# Substitutions in a minibinder against chorismate mutase

The target is chorismate mutase from Chloroflexota.

Target sequence: MANFIRGVKGATTATSNSPEDILEATEDLMLELIKCNNIEEKDVASVQFTTTKDLNAEFPAVVAREKIKWNNVPLMCSHEFDKPEALEKCIRILILWNTEKSQEDIIHLYTKKAKVLRPDISNKNK

Starting binder sequence: GNHYFESIFKVKSFGEDKLLAILYKGGELTIMLVDDEEETELTTNVSYDDVLSVVKEFVKENKIKNVKLLQVEGKDDAKAVVDFLLKQ

Modelled complex:
Amino acid sequence: MANFIRGVKGATTATSNSPEDILEATEDLMLELIKCNNIEEKDVASVQFTTTKDLNAEFPAVVAREKIKWNNVPLMCSHEFDKPEALEKCIRILILWNTEKSQEDIIHLYTKKAKVLRPDISNKNK
Amino acid sequence: GNHYFESIFKVKSFGEDKLLAILYKGGELTIMLVDDEEETELTTNVSYDDVLSVVKEFVKENKIKNVKLLQVEGKDDAKAVVDFLLKQ
């Protein structure tokens, strides 16, 4: 049985730059990524969170630490590349984990306004 | 051939601010119109020569106006659609 390091990516948008809205959007996305891909903490190598610069009121990694309680997983937050006119209030999550899944079996999730970033993936997930 | 483009616009639809995405890849056209609450989607297989007419009908049905281009890839293949959308 081959076991691989794979990545799953998600993106969503927050309603506003408030701690509550950032954490809610992050939690909703992260829980769905975990559920759809059957991710267990023990298999996770790392999680990276990015936000657009207009979301700076809270660290999205608080979700993984405080809500999901992944105590043994390295977490990193950063701002996304600041491109003018890019999608606003966007939160992105990248989870790297050990799995037997092939690349094409991994379920990436783009929700709310972030669906416009990957219409091909959003269509597939229906 | 192998036509491909994707584009994202800010628009108004029935007076509401929305994002419009148009993707053409592998003979399949996807049009998405989204805001915080809802999405409208059209996915259809269509020849490249018919893409603009499908986009025009979608624009009419959804009362799309006030279009601003945010992002485009495959600019040559997107040109007719982008030019149409940017004029209204």

All structures here are computer models, and every effect on binding is predicted from them rather than measured.

## Step 1: Glu41 to Gln

The starting binder is our first template, the best design so far, and has no reliable placement on the target. What happens if its Glu41, on strand 4, becomes neutral Gln?

Result: The modelled interface is about as good as before, so the template stays. Gln41 hydrogen-bonds to the target's Asn123 and Lys126, apparently to little benefit.

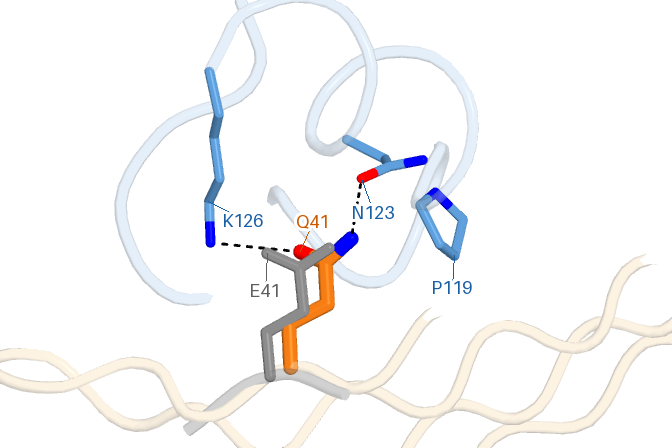
Glu41 to Gln, with the old side chain in gray, the new one in orange, and target Pro119, Asn123 and Lys126 in blue. Here and below, any dashes link polar atoms that lie close in one sampled model; the text goes by what most predictions agree on, which may be fewer bonds.

## Step 2: Lys65 to Thr

With the binder's placement unsettled, its loop residue Lys65 has no assignable partner. Does Thr here make a difference?

Result: Predicted stability hardly changes, and Lys65 remains. The binder's position is still uncertain.

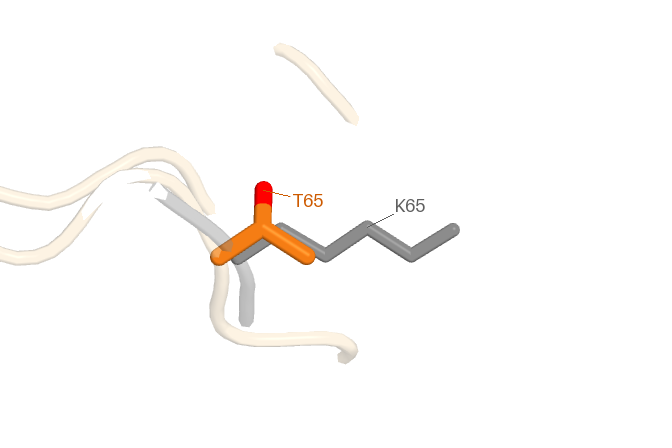
Lys65 to Thr, with no target residue near enough to draw.

## Step 3: Glu6 to His

Glu6, on the binder's first strand, also has no dependable contacts. What follows from exchanging it for His?

Result: The modelled interface improves greatly, and His6 enters the template. It hydrogen-bonds to the backbone of target Val116 and rests against Leu117. Removing a charge beside these hydrophobic residues may matter as much as the new bond.

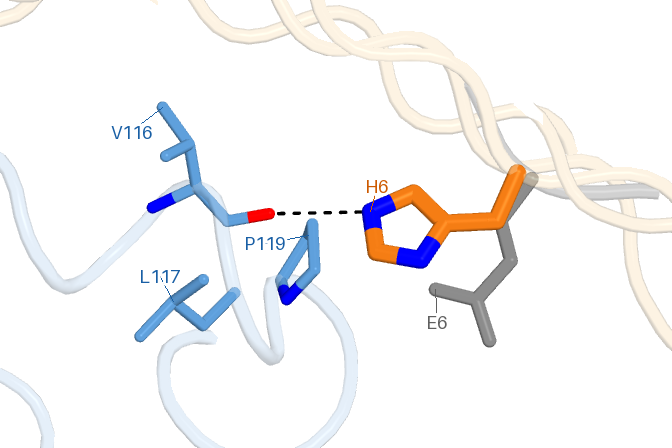
Glu6 to His beside target Val116, Leu117 and Pro119.

## Step 4: His6 to Lys and Glu39 to Asp

Binder His6 touches target Val116 and Leu117, while Glu39, on strand 4, forms salt bridges with target Lys115 and Lys126. How do Lys6 and Asp39 fare together?

Result: The pair is predicted to destabilize the complex and is dropped. Lys6 hydrogen-bonds to the Leu117 backbone, and Asp39 reaches only Lys115. Binder Lys25 and Thr30 also lose their respective contacts with target Asp120 and Pro119. Either substitution could be responsible.

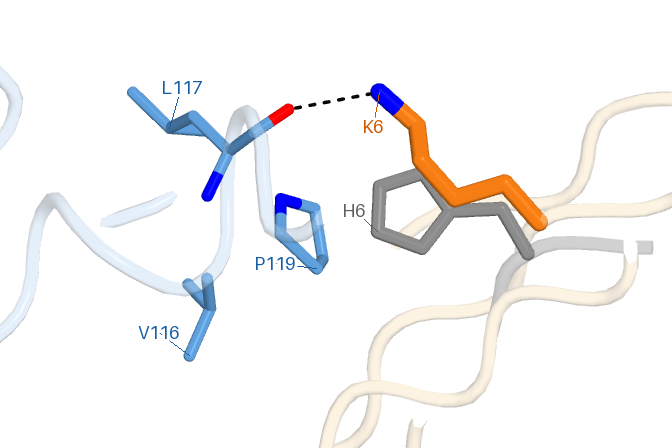
His6 to Lys beside target Val116, Leu117 and Pro119.

## Step 5: Val34 to Asp

Val34, on binder strand 3, only grazes target Lys113 and Val116. What does the acidic Asp do here?

Result: The modelled interface deteriorates sharply, so Val34 stays. The binder no longer settles into a reliable position, perhaps because a carboxylate is costly to shield from water near Val116.

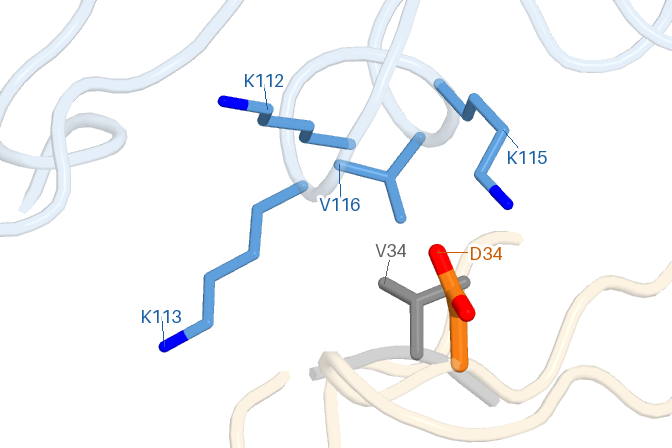
Val34 to Asp near target Lys112, Lys113, Lys115 and Val116.

## Step 6: Glu41 to Thr

Binder Glu41 now hydrogen-bonds to target Asn123 and forms a salt bridge with Lys126. How does the shorter, uncharged Thr compare?

Result: Thr41 is predicted to stabilize the complex and is carried forward. It merely brushes those two residues, so the contacts do not explain the gain. Threonine's preference for strands may contribute.

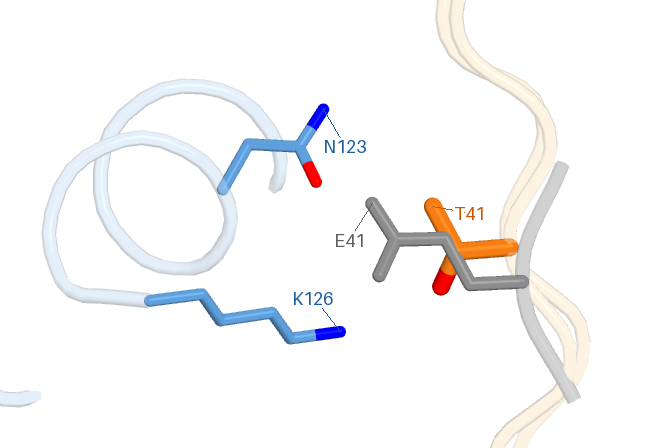
Glu41 to Thr with target Asn123 and Lys126.

## Step 7: Val34 to Asp, with Thr41 present

In this template, binder Val34 lightly touches target Lys112, Lys113 and Val116. How does Asp fare in this setting?

Result: The modelled interface deteriorates, and Val34 is retained. Asp34 forms a salt bridge with target Lys115 and binder Met32 meets Val116, but binder Lys25 loses its bridge to target Asp120. The new ion pair probably cannot repay the cost of a charge at this site.

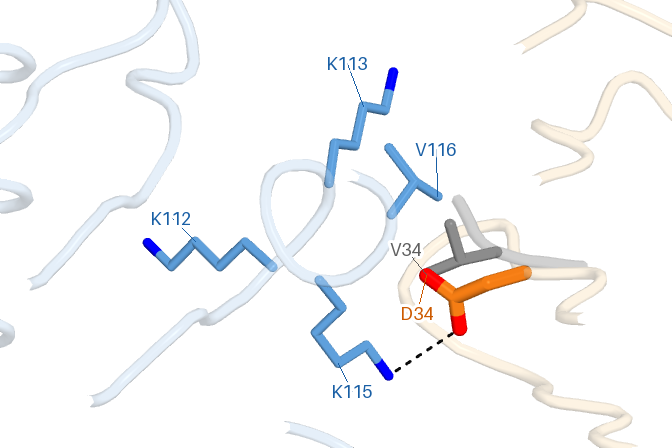
Val34 to Asp among target Lys112, Lys113, Lys115 and Val116.

## Step 8: Ile8 to Val and Thr43 to Tyr

Binder Ile8, on strand 1, lies against target Val116 and Leu117, and Thr43, on strand 4, hydrogen-bonds to target Asn123. What if the first shrinks to Val and the second grows to Tyr?

Result: Together they are predicted to destabilize the complex, and neither is kept. Val8 loses Leu117, while Tyr43 trades the hydrogen bond for packing against target Asn123 and Lys126. Either loss might account for the outcome.

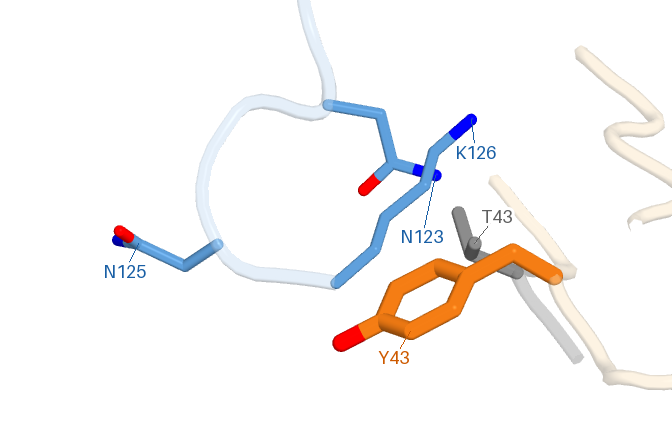
Thr43 to Tyr with target Asn123, Asn125 and Lys126.

## Step 9: Ala21 to Gln

The methyl group of Ala21, on binder strand 2, sits against target Val116. What happens with the longer, polar Gln?

Result: The modelled interface deteriorates severely, and the template keeps Ala21. The variant has no dependable placement, which suggests too little room for Gln.

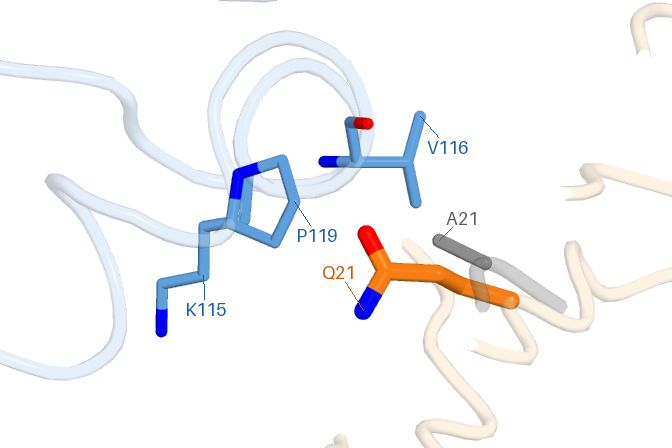
Ala21 to Gln near target Lys115, Val116 and Pro119.

## Step 10: His6 to Leu

Binder His6 hydrogen-bonds to the backbone of target Val116 and now touches both Leu117 and Pro119. How does a purely hydrophobic Leu compare?

Result: The modelled interface holds about level, and His6 stays. Leu6 contacts Pro119, and binder Lys68 gains packing against target Glu85. The histidine's hydrogen bond therefore seems dispensable.

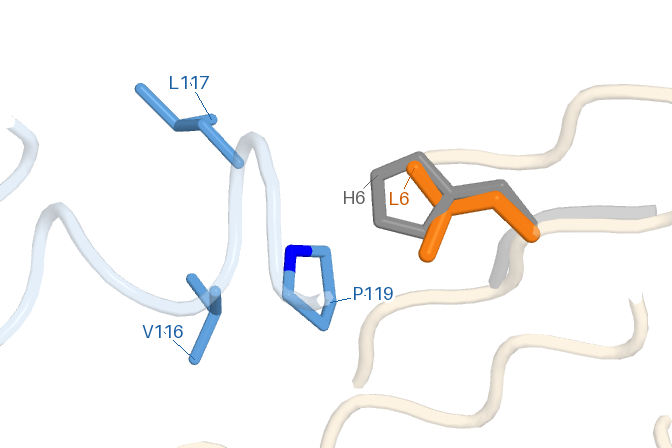
His6 to Leu beside target Val116, Leu117 and Pro119.

## Step 11: Thr30 to Ile

Thr30, on binder strand 3, leans on target Pro119. What comes of Ile, which is similarly branched but has no hydroxyl?

Result: The modelled interface improves, and Ile30 joins the template. It contacts both Pro119 and Asp120 of the target, although binder Lys25 loses its salt bridge to Asp120. A larger nonpolar surface probably suits the proline ring.

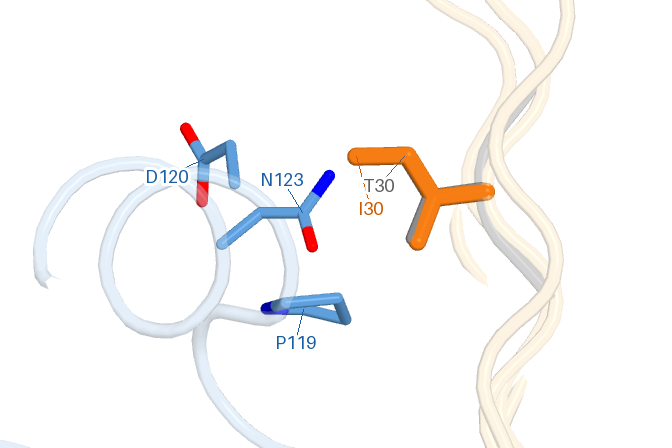
Thr30 to Ile with target Pro119, Asp120 and Asn123.

## Step 12: Leu19 to Gln

Leu19, on binder strand 2, packs against target Lys113 and Val116. Does it matter if Gln, similar in size but polar, replaces it?

Result: Gln19 is predicted to destabilize the complex and is set aside. It keeps both partners and adds target Leu87, and further contacts appear elsewhere. Partly burying an amide among hydrophobic groups may outweigh these additions.

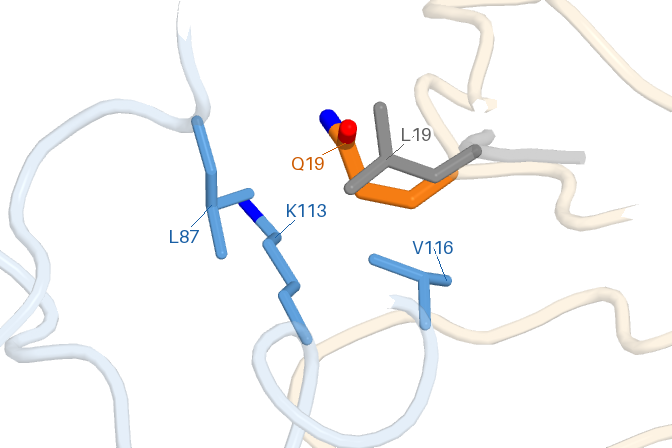
Leu19 to Gln among target Leu87, Lys113 and Val116.

## Step 13: Glu39 to Lys and Lys68 to Arg

Binder Glu39 pairs with target Lys115 and Lys126, and Lys68, on strand 5, pairs with target Glu85. What do Lys39 and Arg68 do to the complex?

Result: The modelled interface deteriorates greatly, and both are discarded. Arg68 preserves its salt bridge. Lys39 hydrogen-bonds to the backbone of target Ser122 and Asn125, but loses both bridges and puts a positive charge near Lys115. Charge reversal is the likelier cause, though it is not tested alone.

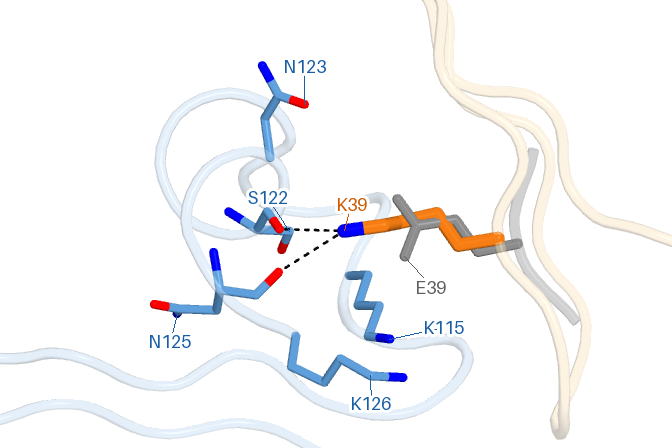
Glu39 to Lys with target Lys115, Ser122, Asn125 and Lys126.

## Step 14: His6 to Lys and Ile30 to Thr

Binder His6 engages target Val116 and Leu117, while Ile30 covers target Pro119 and Asp120. What if Lys6 is combined with a return to Thr30?

Result: This pair is predicted to destabilize the complex strongly, so the template stands. Lys6 bonds to the Leu117 backbone, and Thr30 scarcely reaches Pro119. Both substitutions may weaken hydrophobic packing, and new hydrogen bonds elsewhere do not appear to compensate.

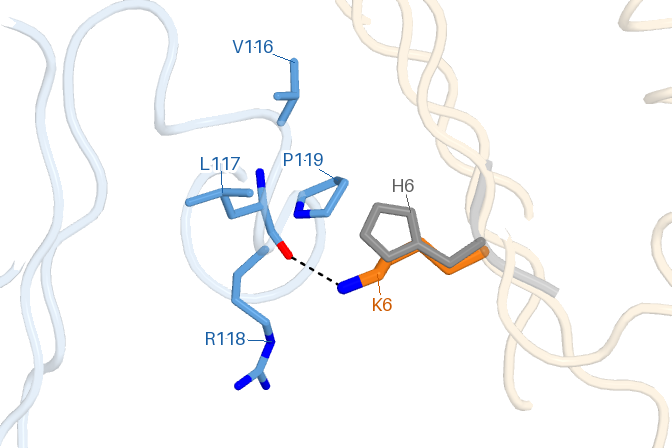
His6 to Lys near target Val116, Leu117, Arg118 and Pro119.

## Step 15: Glu39 to Asp

Binder Glu39 bridges target Lys115 and Lys126. What does the shorter Asp do on its own?

Result: Predicted stability is essentially unchanged, and Glu39 remains. Asp39 keeps both salt bridges, so charge seems to matter more than length. This points toward Lys6 as the liability in step 4, although that template is different.

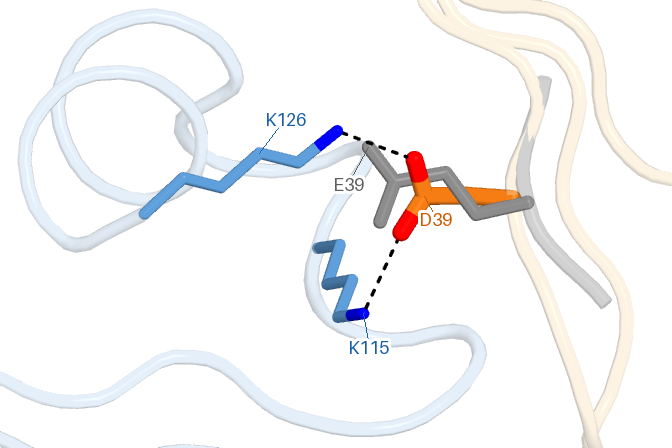
Glu39 to Asp with target Lys115 and Lys126.

## Step 16: Phe14 to Gly and Leu70 to Met

Phe14, in a binder loop, makes no lasting contact with the target, while Leu70, on strand 5, touches target Glu85. How do Gly14 and Met70 fare?

Result: The two are predicted to stabilize the complex, and both enter the template. Met70 lies against target Leu87, Gly14 has no regular partner, and binder His6 regains target Pro119. A better hydrophobic match or a freer loop could help, but their effects cannot be separated.

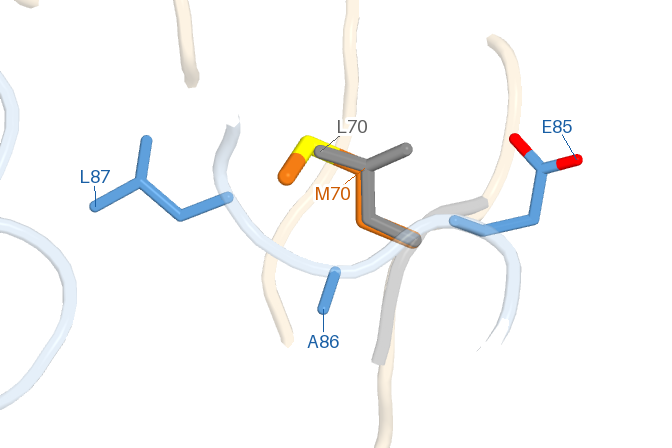
Leu70 to Met beside target Glu85, Ala86 and Leu87.

## Step 17: Ile8 to Phe

Binder Ile8 rests on target Val116 and Leu117. What does the aromatic ring of Phe change?

Result: The modelled interface is about equally good, and Ile8 stays. Phe8 keeps both partners, while binder Met70 shifts from target Leu87 to Glu85. The site seems to tolerate extra bulk without rewarding it.

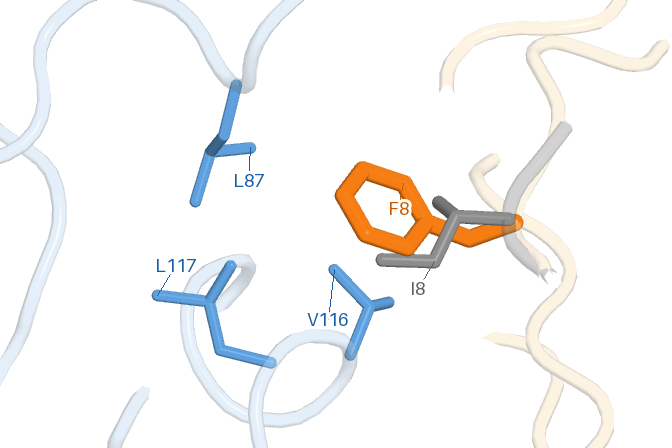
Ile8 to Phe with target Leu87, Val116 and Leu117.

## What does this target want from a binder?

The best design carries Glu6 to His, Phe14 to Gly, Thr30 to Ile, Glu41 to Thr and Leu70 to Met. Its interface is confidently modelled and greatly improved over the start.

Final binder sequence: GNHYFHSIFKVKSGGEDKLLAILYKGGELIIMLVDDEEETTLTTNVSYDDVLSVVKEFVKENKIKNVKLMQVEGKDDAKAVVDFLLKQ

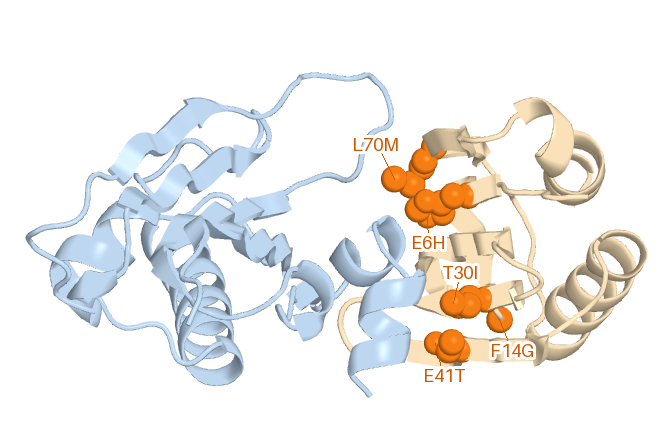
The final complex, with the target in pale blue, the binder in pale orange, and side chains that differ from the start as orange spheres.

The predictions favor a largely nonpolar sheet against the target's helical residues Val116, Leu117 and Pro119. On the binder, that means His or Leu at position 6, Ile or Phe at 8, Leu at 19, a small Ala at 21 and Ile at 30. Binder Leu23 and Met32 extend this surface, and Met70 reaches Leu87 in a target loop.

Around that patch, they favor complementary charges, particularly Glu or Asp at binder position 39, facing target Lys115 and Lys126. The final model also pairs binder Lys10, Asp36 and Lys68 with target Glu88, Lys113 and Glu85, respectively, and binder Thr43 hydrogen-bonds to target Asn123. At binder position 41, Thr is preferred to Glu despite making less contact.

The predictions disfavor Gln at binder positions 19 and 21, Asp at 34, Glu at 6, and probably Lys at 6 or 39.